Reading a nanobody interface with a methyltransferase, variant by variant

Target, a class I SAM-dependent methyltransferase from Naasia (possibly a single domain of it): MRSDPASVLDDIDRRWAGERLSRVVDAVVAELPAGRELRLLDCGGDLGHLLAAGRAARGSLDAVYVSASPSAIVRAMKRSGAAGLLADPAREWPVRDGAADVVLCAFAEHRPAEFHRVLTPGGVVVFVAAEADVAALDDDVYPWFEHDQTRTVPAAEGVVSVVRYRRRRRPLSW

Starting nanobody: EVQLVESGGGLVQAGGSLRLSCVASGISLENSFMAWYRQPPGNERDWVATIQEGLTLYADSVKGRFTVSRDNAKNTLYLQMNSLEPEDTATYYCWDIFNFIWGQGTLVTVSS

The predicted pose of the binder on its target:
């Protein structure tokens, strides 16, 4: 798997830095389940900014940052202290069924079947998406997840929603 | 069932060396996704190192002093710690990333 160019990663870090997405970061942390022993999977896109905030607010998180980019993993690990997992996006993550309590997906590829597989039966996925995309997100995840909570926040990039879904025990069949 | 057992901790003087072991059962460590963490007294667990196929990474505070390796014949992950400092005092844990399973830890104390 190939590293992203440094300029791409710098742009991502600028987007998440400071005041630009601070309210989004706070909203994501507020959506994490109660307790201090959460097993958390970040599916990329934020270079560990969300994991760092979660750890600062909650103390102890067993967290993994997943990416196809070795350079993205290095940045996320250094920022957050999370384990890095180099994973091919075309394949199952090297994570067992039911290993995680929470999946974070912030402006990253949606993999609802994979998120469902890696989550414990009581687990949740937390998305960060543009408010305008929430209806499509709900349709994407519907067979695997039930909507639980939405927070809508202003950000430098427009209006953003933080959407939490609960894992269905069994995916809905069509 | 997957279990991880750390050993090799103890008291060592600053500047010394120590090798920790993490013995796995219920999984093969060959090409496994493993990490070392440490928990200083009264603090949260901090990442130390990660080893997976094609990628070995270290925290800046230990880079150049610590080395992760594995012995597939013994199904054991190692942490070689050189040039130890009092700030390295902690309980050291291995972590199986694939299963989200921690070992029980081994205490390392580095005296001045």
């Amino acid at each position: 798997m190939r590293s992203d160019p440094a300029s791409v990663l710098d742009d991502i870090d600028r987007r998440w830095a400071g005041e630009r997405l601070s309210r989004v970061v706070d909203a994501v942390v507020a959506e994490l389940p109660a307790g201090r022993e959460l097993r958390l999977l970040d599916c990329g896109g934020d270079l560990g900014h969300l994991l760092a905030a979660g750890r600062a607010a909650r103390g102890s998180l067993d967290a993994v940052y997943v990416s196809a980019s070795p350079s993205a993993i290095v940045r996320a690990m250094k920022r957050s202290g999370a384990a890095g997992l180099l994973a091919d996006p075309a394949r199952e993550w090297p994570v067992r069924d039911g290993a995680a309590d929470v999946v974070l997906c912030a402006f990253a590829e949606h993999r609802p079947a994979e998120f469902h597989r890696v989550l414990t039966p009581g687990g949740v996925v937390v998305f960060v998406a543009a408010e305008a995309d929430v209806a499509a997100l709900d349709d994407d995840v519907y067979p695997w997840f039930e909507h639980d909570q939405t927070r809508t926040v202003p950000a430098a990039e427009g209006v953003v929603s933080v959407v939490r879904y609960r894992r269905r025990r069994r995916p809905l069949s069509w | 069932e997957v279990q991880l057992v750390e050993s090799g901790g103890g008291l060592v003087q600053a500047g010394g060396s120590l090798r920790l072991s993490c013995v796995a059962s219920g999984i093969s460590l060959e090409n496994s996704f493993m990490a070392w963490y440490r928990q200083p007294p009264g603090n949260e667990r901090d990442w130390v190192a990660t080893i997976q196929e094609g990628l070995t990474l270290y925290a800046d505070s230990v880079k150049g002093r610590f080395t992760v390796s594995r012995d597939n014949a013994k199904n054991t992950l190692y942490l070689q710690m050189n040039s130890l400092e009092p700030e390295d005092t902690a309980t050291y844990y291995c972590w199986d990333i694939f299963n989200f399973i921690w070992g029980q830890g081994t205490l390392v104390t580095v005296s001045s």

The site spans target strands (around Arg39, Asp62 to Val64, and Gly84 to Leu86), a helix bearing Val74 and Met77, and a loop running from Pro94 to Ala100. The nanobody's CDR3 covers the strands and loop, while its CDR2 and framework reach the helix and strand edge. All structures and effects here are computed, with each design judged at its modelled interface, and none is measured.

Numbering is sequential along each chain, not by an antibody scheme. Substitutions are always in the nanobody, and each variant is made from, and compared with, the best design so far.

1. What follows from p.Gln52Ser and p.Leu57Met in CDR2, with p.Phe100Tyr in CDR3? Prediction: The combination is computed to be strongly unfavorable. Originally, Gln52 hydrogen-bonds to the target backbone at Gly84 and Leu86, Leu57 rests on the helix, and Phe100 lies against target Arg39, Asp62, Val64 and Ala99. The variant cannot be placed reliably, and no single substitution can be blamed.

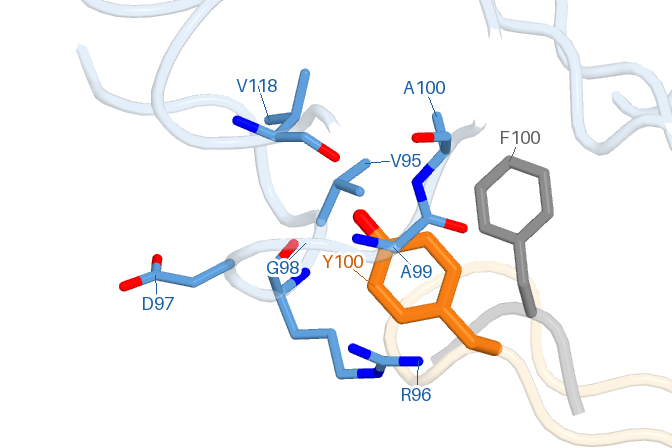
Substitution p.Phe100Tyr, overlaid on the earlier pose near target Val95, Arg96 and Ala99, with the old side chain gray, the new one orange and target residues blue. In every panel, a dashed line is a polar contact in that particular model; only those that persist from model to model count as bonds in the text.

2. How does p.Phe100Ser fare alone? Prediction: It is computed to be very unfavorable. No dependable pose remains. Serine is probably too small and polar to cover the surface that the ring occupies between target Arg39 and Val64.

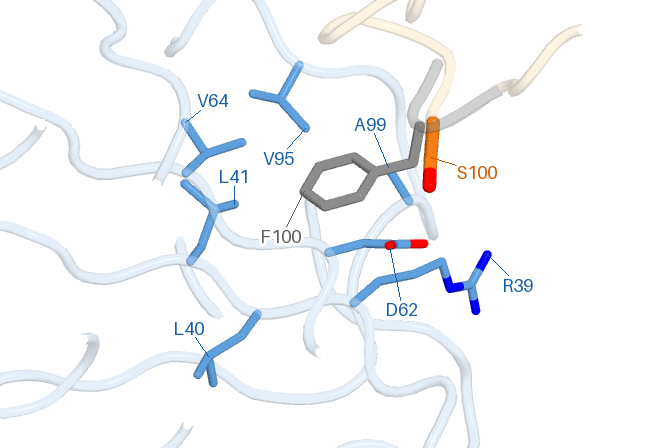
Substitution p.Phe100Ser, overlaid on the earlier pose beside target Arg39, Asp62 and Val64.

3. What about p.Gln52Thr with CDR3's p.Ile97Tyr and p.Phe98Trp? Prediction: This set is computed to be markedly unfavorable. Ile97 had touched target Val64 and Ala83, and Phe98 had lain along Pro94 to Arg96. Larger rings might crowd these spots, or threonine might fall short of Gln52's backbone partners, but the pose is too uncertain to tell.

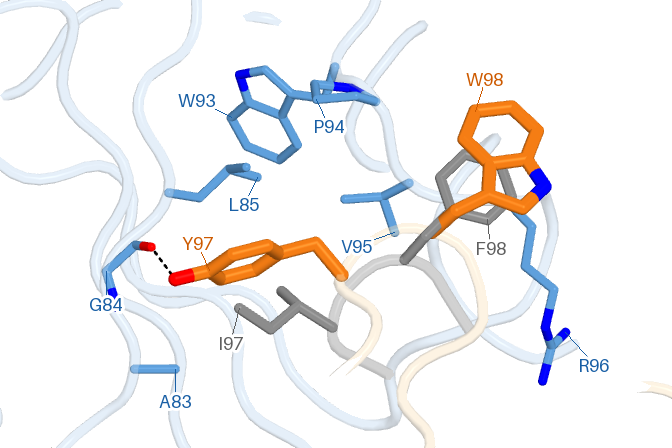
Substitutions p.Phe98Trp and p.Ile97Tyr near target Leu85, Pro94 and Val95.

4. Does p.Glu53Gly in CDR2 matter? Prediction: The substitution is computed to be unfavorable. Neither residue touches the target consistently, so contacts do not explain this. Glycine may loosen the loop that holds Gln52.

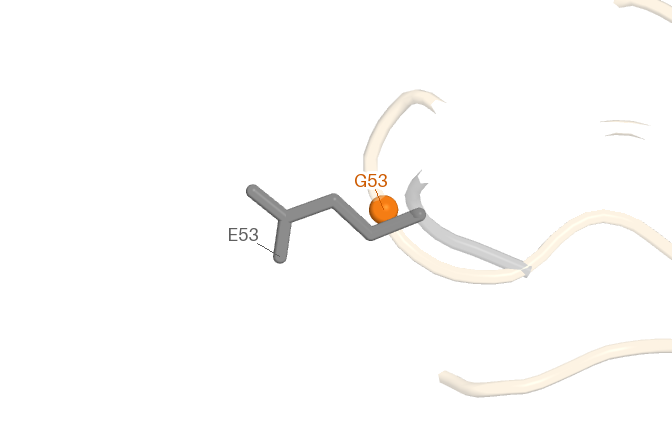
Substitution p.Glu53Gly, with no target residue near enough to draw.

5. What does p.Leu55Tyr, also in CDR2, do? Prediction: It is computed to be about neutral and is not kept. Tyrosine reaches target Leu86, where leucine made no lasting contact, but the nanobody's Leu57 loses target Val74. The gain and loss may cancel.

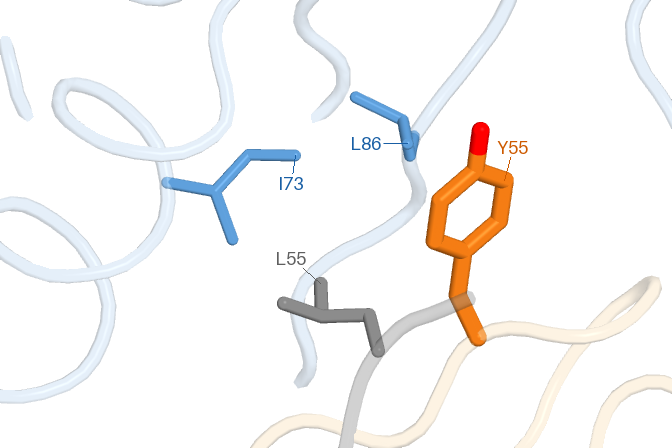
Substitution p.Leu55Tyr beside target Ile73 and Leu86.

6. How do p.Phe98Tyr, p.Asn99Glu and p.Phe100Trp act together in CDR3? Prediction: The trio is computed to be favorable, and becomes the best design so far. Tyr98 preserves the contacts with target Pro94 to Arg96, including a backbone-to-backbone hydrogen bond. Glu99 pairs its negative charge with target Arg96, where asparagine offered only hydrogen bonding. Trp100 keeps phenylalanine's partners, adds target Val95 and hydrogen-bonds to Asp62, as its ring NH allows, while the nanobody's Trp95 leaves that aspartate. This variant alone cannot divide the credit.

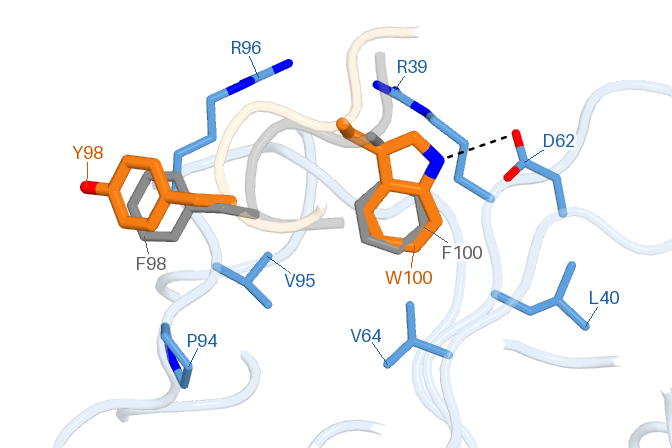
Substitutions p.Phe100Trp and p.Phe98Tyr among target Arg39, Asp62, Val64 and Pro94 to Arg96.

7. What is the effect of p.Gln52Arg? Prediction: This change is computed to be unfavorable. Glutamine bonds to the backbone of target Gly84 and Leu86, whereas arginine only grazes Leu86, which the nanobody's Leu55 also loses. Trp100 gains target Leu41, evidently without compensating. An amide can both donate and accept hydrogen bonds, which probably suits this strand edge better than a long, charged donor.

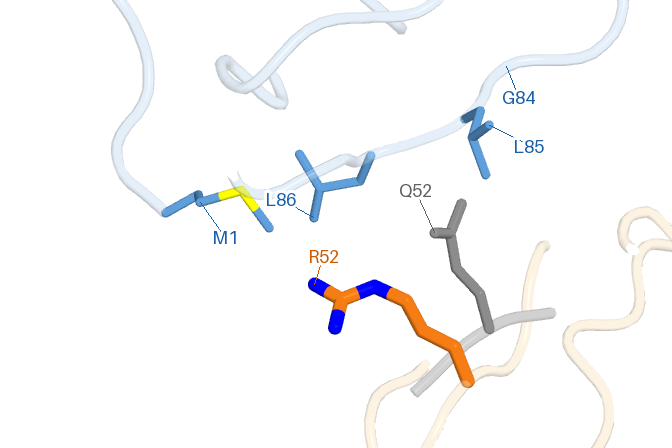
Substitution p.Gln52Arg beside target Gly84, Leu85 and Leu86.

8. How do p.Ile97Tyr, p.Tyr98Ser and p.Trp100Gln fare? Prediction: Together they are computed to be highly unfavorable. The model finds no trustworthy placement. Ile97 had only brushed target Val64 and Gly84, but the rings at 98 and 100 had covered much of the site, so their removal is a plausible cause.

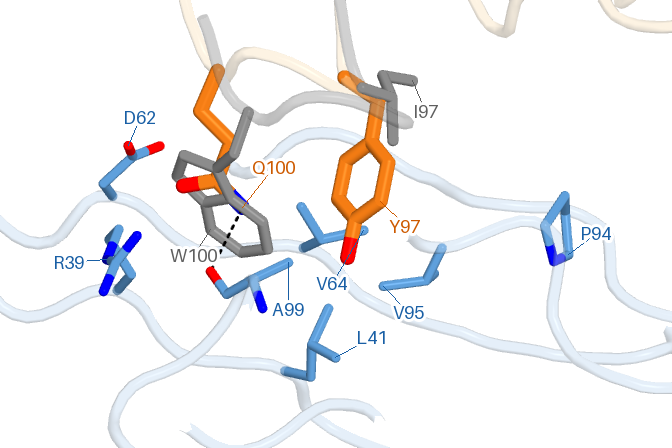
Substitutions p.Trp100Gln and p.Ile97Tyr near target Arg39, Asp62, Val64 and Val95.

9. What comes of p.Gln52Ser, p.Tyr98Trp and p.Trp100Asn? Prediction: The variant is computed to be strongly unfavorable. Its pose is unresolved. Shortening Gln52 may forfeit the backbone bonds, and asparagine at 100 recalls the small polar serine of variant 2, though neither effect is isolated.

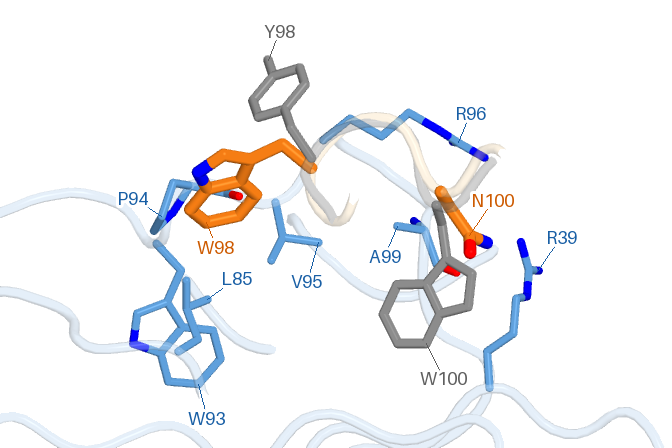
Substitutions p.Trp100Asn and p.Tyr98Trp, overlaid on the earlier pose near target Arg39 and Pro94 to Arg96.

10. What does CDR2's p.Thr50Ser change? Prediction: Its effect is computed to be negligible, so threonine stays. Threonine lightly touches target Met77 and Gly84, and serine just Met77. Nearby contacts shuffle, with the nanobody's Ile97 gaining target Leu85 and Val95 and Gln52 losing its bond to Gly84. The methyl group seems dispensable.

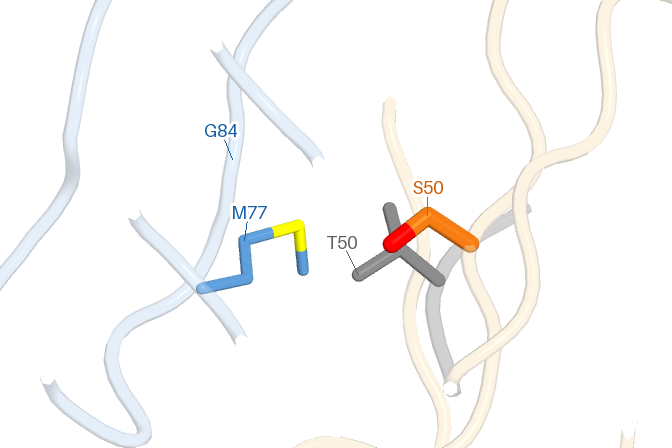
Substitution p.Thr50Ser beside target Met77 and Gly84.

11. What happens with the reversion p.Trp100Phe? Prediction: Going back is computed to be unfavorable. Phenylalanine keeps the same neighbors and adds target Leu41, but cannot hydrogen-bond to Asp62. The nanobody's Glu99 also loses its backbone hydrogen bond to target Arg96. This suggests that tryptophan supplies part of variant 6's gain.

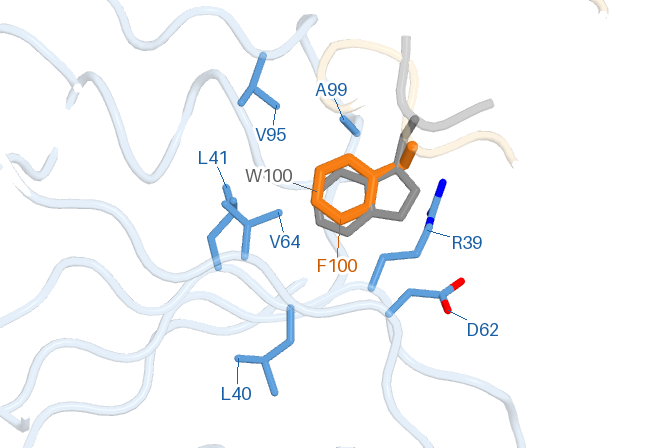
Substitution p.Trp100Phe among target Arg39, Leu41, Asp62 and Val64.

12. How does p.Leu57Asn in CDR2 fare? Prediction: It is computed to be favorable and is carried forward. Leucine only skims target Ile73, Val74 and Met77, while asparagine settles against Met77. The nanobody's Phe33 shifts from target Pro94 to Ala83 and Gly84, and Ile97 gains Leu85, although Gln52 loses its Gly84 bond and Trp95 loses Ala83. A smaller polar residue may suit this loosely covered spot, but variant 10 shows similar shifts without benefit, so the cause is uncertain.

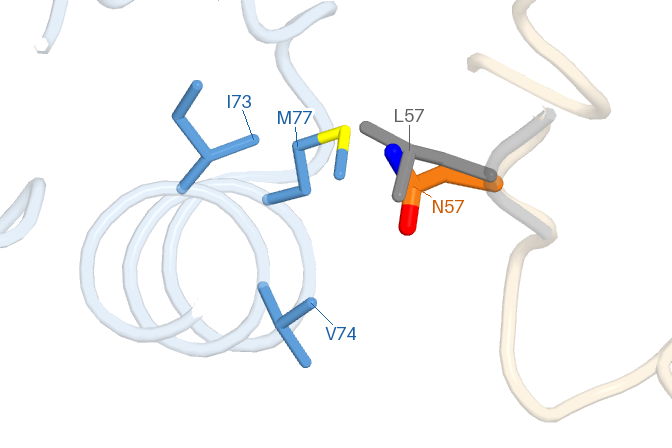
Substitution p.Leu57Asn beside target Ile73, Val74 and Met77.

13. What does p.Trp100Met do to this design? Prediction: The exchange is computed to be very unfavorable. Methionine retains target Arg39, Leu41 and Ala99 and reaches Ala100, but gives up Asp62 and Val64. A flexible hydrophobic chain apparently cannot span the patch as a broad ring does.

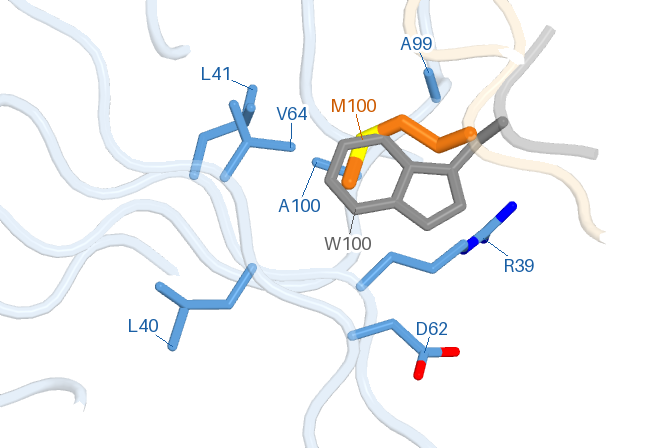
Substitution p.Trp100Met among target Arg39, Asp62, Val64 and Ala100.

14. And p.Trp100Phe, now with Asn57 present? Prediction: Here it is computed to be strongly unfavorable. Phenylalanine gains target Val95 but loses Asp62, and the nanobody's Phe33 and Ile97 loosen their hold on Ala83 to Leu85. Tryptophan shows no steady hydrogen bond to Asp62 in the best design so far, so its size probably matters too.

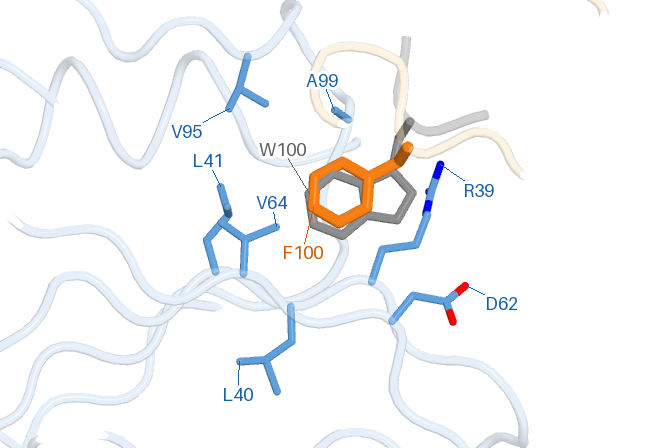
Substitution p.Trp100Phe near target Leu41, Asp62, Val64 and Val95.

15. What results from CDR1's p.Phe33Glu with p.Ile97Arg and p.Tyr98Trp? Prediction: These are computed to be markedly unfavorable as a group. Glu33 abandons phenylalanine's contacts with target Ala83 to Leu85. Arg97 keeps Leu85 but trades Val64 and Val95 for Pro94, and the nanobody's Gln52 loses Leu86. Trp98 preserves tyrosine's contacts, so the charges introduced at a nonpolar surface are the likelier culprits.

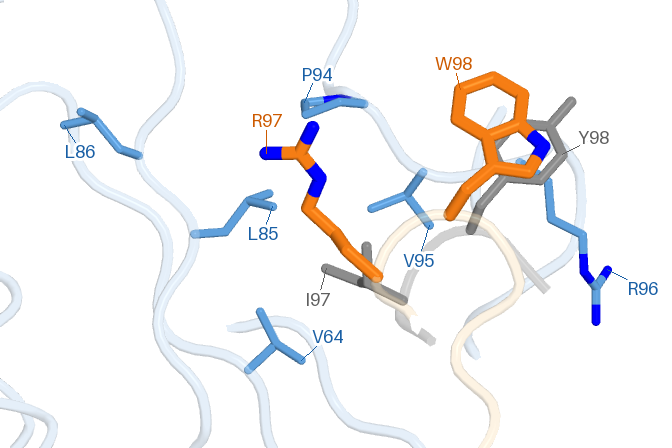
Substitutions p.Tyr98Trp and p.Ile97Arg near target Val64, Leu85 and Pro94 to Arg96.

16. How do p.Gln52Ile, p.Asn57Met and p.Tyr98Leu combine? Prediction: The result is computed to be highly unfavorable. No binding arrangement emerges with confidence. Isoleucine's side chain cannot hydrogen-bond to target Leu86, methionine replaces the asparagine favored beside Met77, and leucine removes the ring along Pro94 to Arg96. Any of these could contribute.

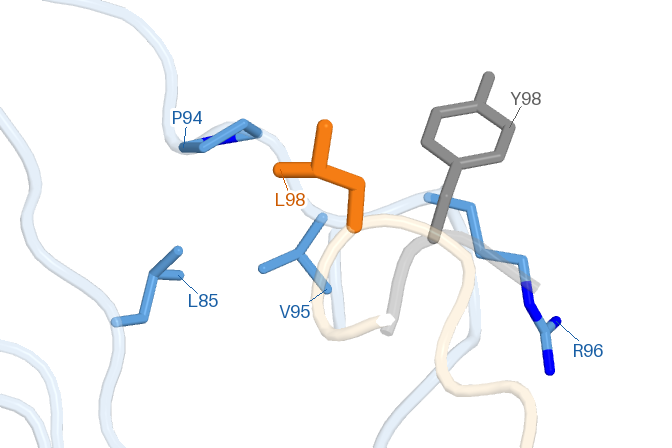
Substitution p.Tyr98Leu near target Leu85 and Pro94 to Arg96.

17. What about p.Tyr98Phe, p.Glu99Asn and p.Trp100Gln? Prediction: This combination is computed to be very unfavorable. The pose is again unreliable. Phe98 and Asn99 both work in the starting complex, which points to glutamine at 100, although losing the salt bridge to target Arg96 may add to the cost.

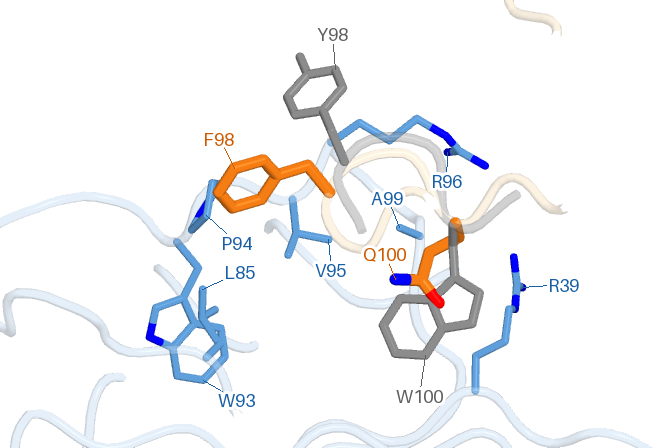
Substitutions p.Trp100Gln and p.Tyr98Phe, overlaid on the earlier pose near target Arg39, Val95 and Arg96.

18. What is the effect of p.Ile97Leu in CDR3? Prediction: The swap is computed to be favorable and is kept. Leucine holds target Leu85 and Val95 but lets go of Val64, while framework Glu44 gains target Ser60. The contacts offer little explanation, though leucine's different branching may fit more comfortably.

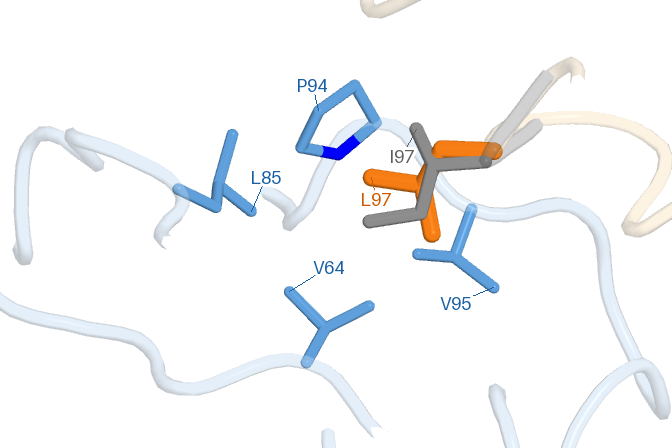
Substitution p.Ile97Leu among target Val64, Leu85, Pro94 and Val95.

Variant 18 is the best design overall, carrying p.Leu57Asn, p.Ile97Leu, p.Phe98Tyr, p.Asn99Glu and p.Phe100Trp. It is computed to be far more favorable than the start, with a confidently modelled interface in which Trp100 hydrogen-bonds to target Asp62.

Final nanobody: EVQLVESGGGLVQAGGSLRLSCVASGISLENSFMAWYRQPPGNERDWVATIQEGLTNYADSVKGRFTVSRDNAKNTLYLQMNSLEPEDTATYYCWDLYEWIWGQGTLVTVSS

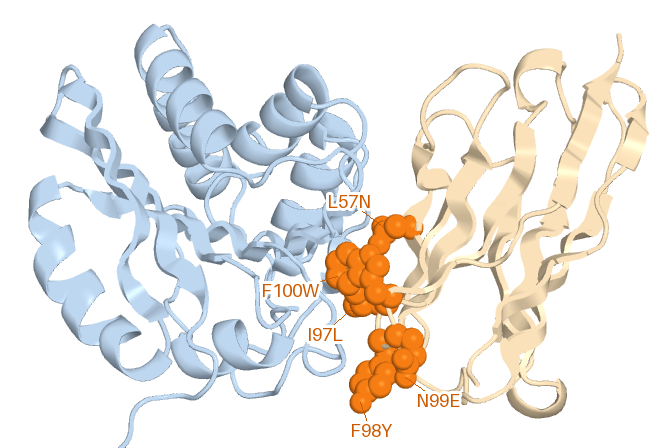
The whole final complex, with the target pale blue, the nanobody pale orange and side chains that differ from the start as orange spheres.

For this target, the predictions most clearly favor tryptophan at nanobody position 100, spanning target Arg39, Leu41, Asp62, Val64 and Ala99. They also favor leucine at 97 against target Leu85 and Val95, glutamine at 52 for the backbone of Leu86, and asparagine at 57 beside Met77. An aromatic residue at 98 along the target loop and glutamate at 99 facing Arg96 belong to the favored design, though neither is tested alone. Phe33 on target Ala83 to Leu85, and framework Trp47 and Trp102 at Met77 and Asp62, complete the core of the modelled interface.

The predictions argue against smaller side chains at 100, arginine at 52 and glycine at 53, and, less certainly, against charges at 33 and 97. Serine at 50 and tyrosine at 55 make little predicted difference.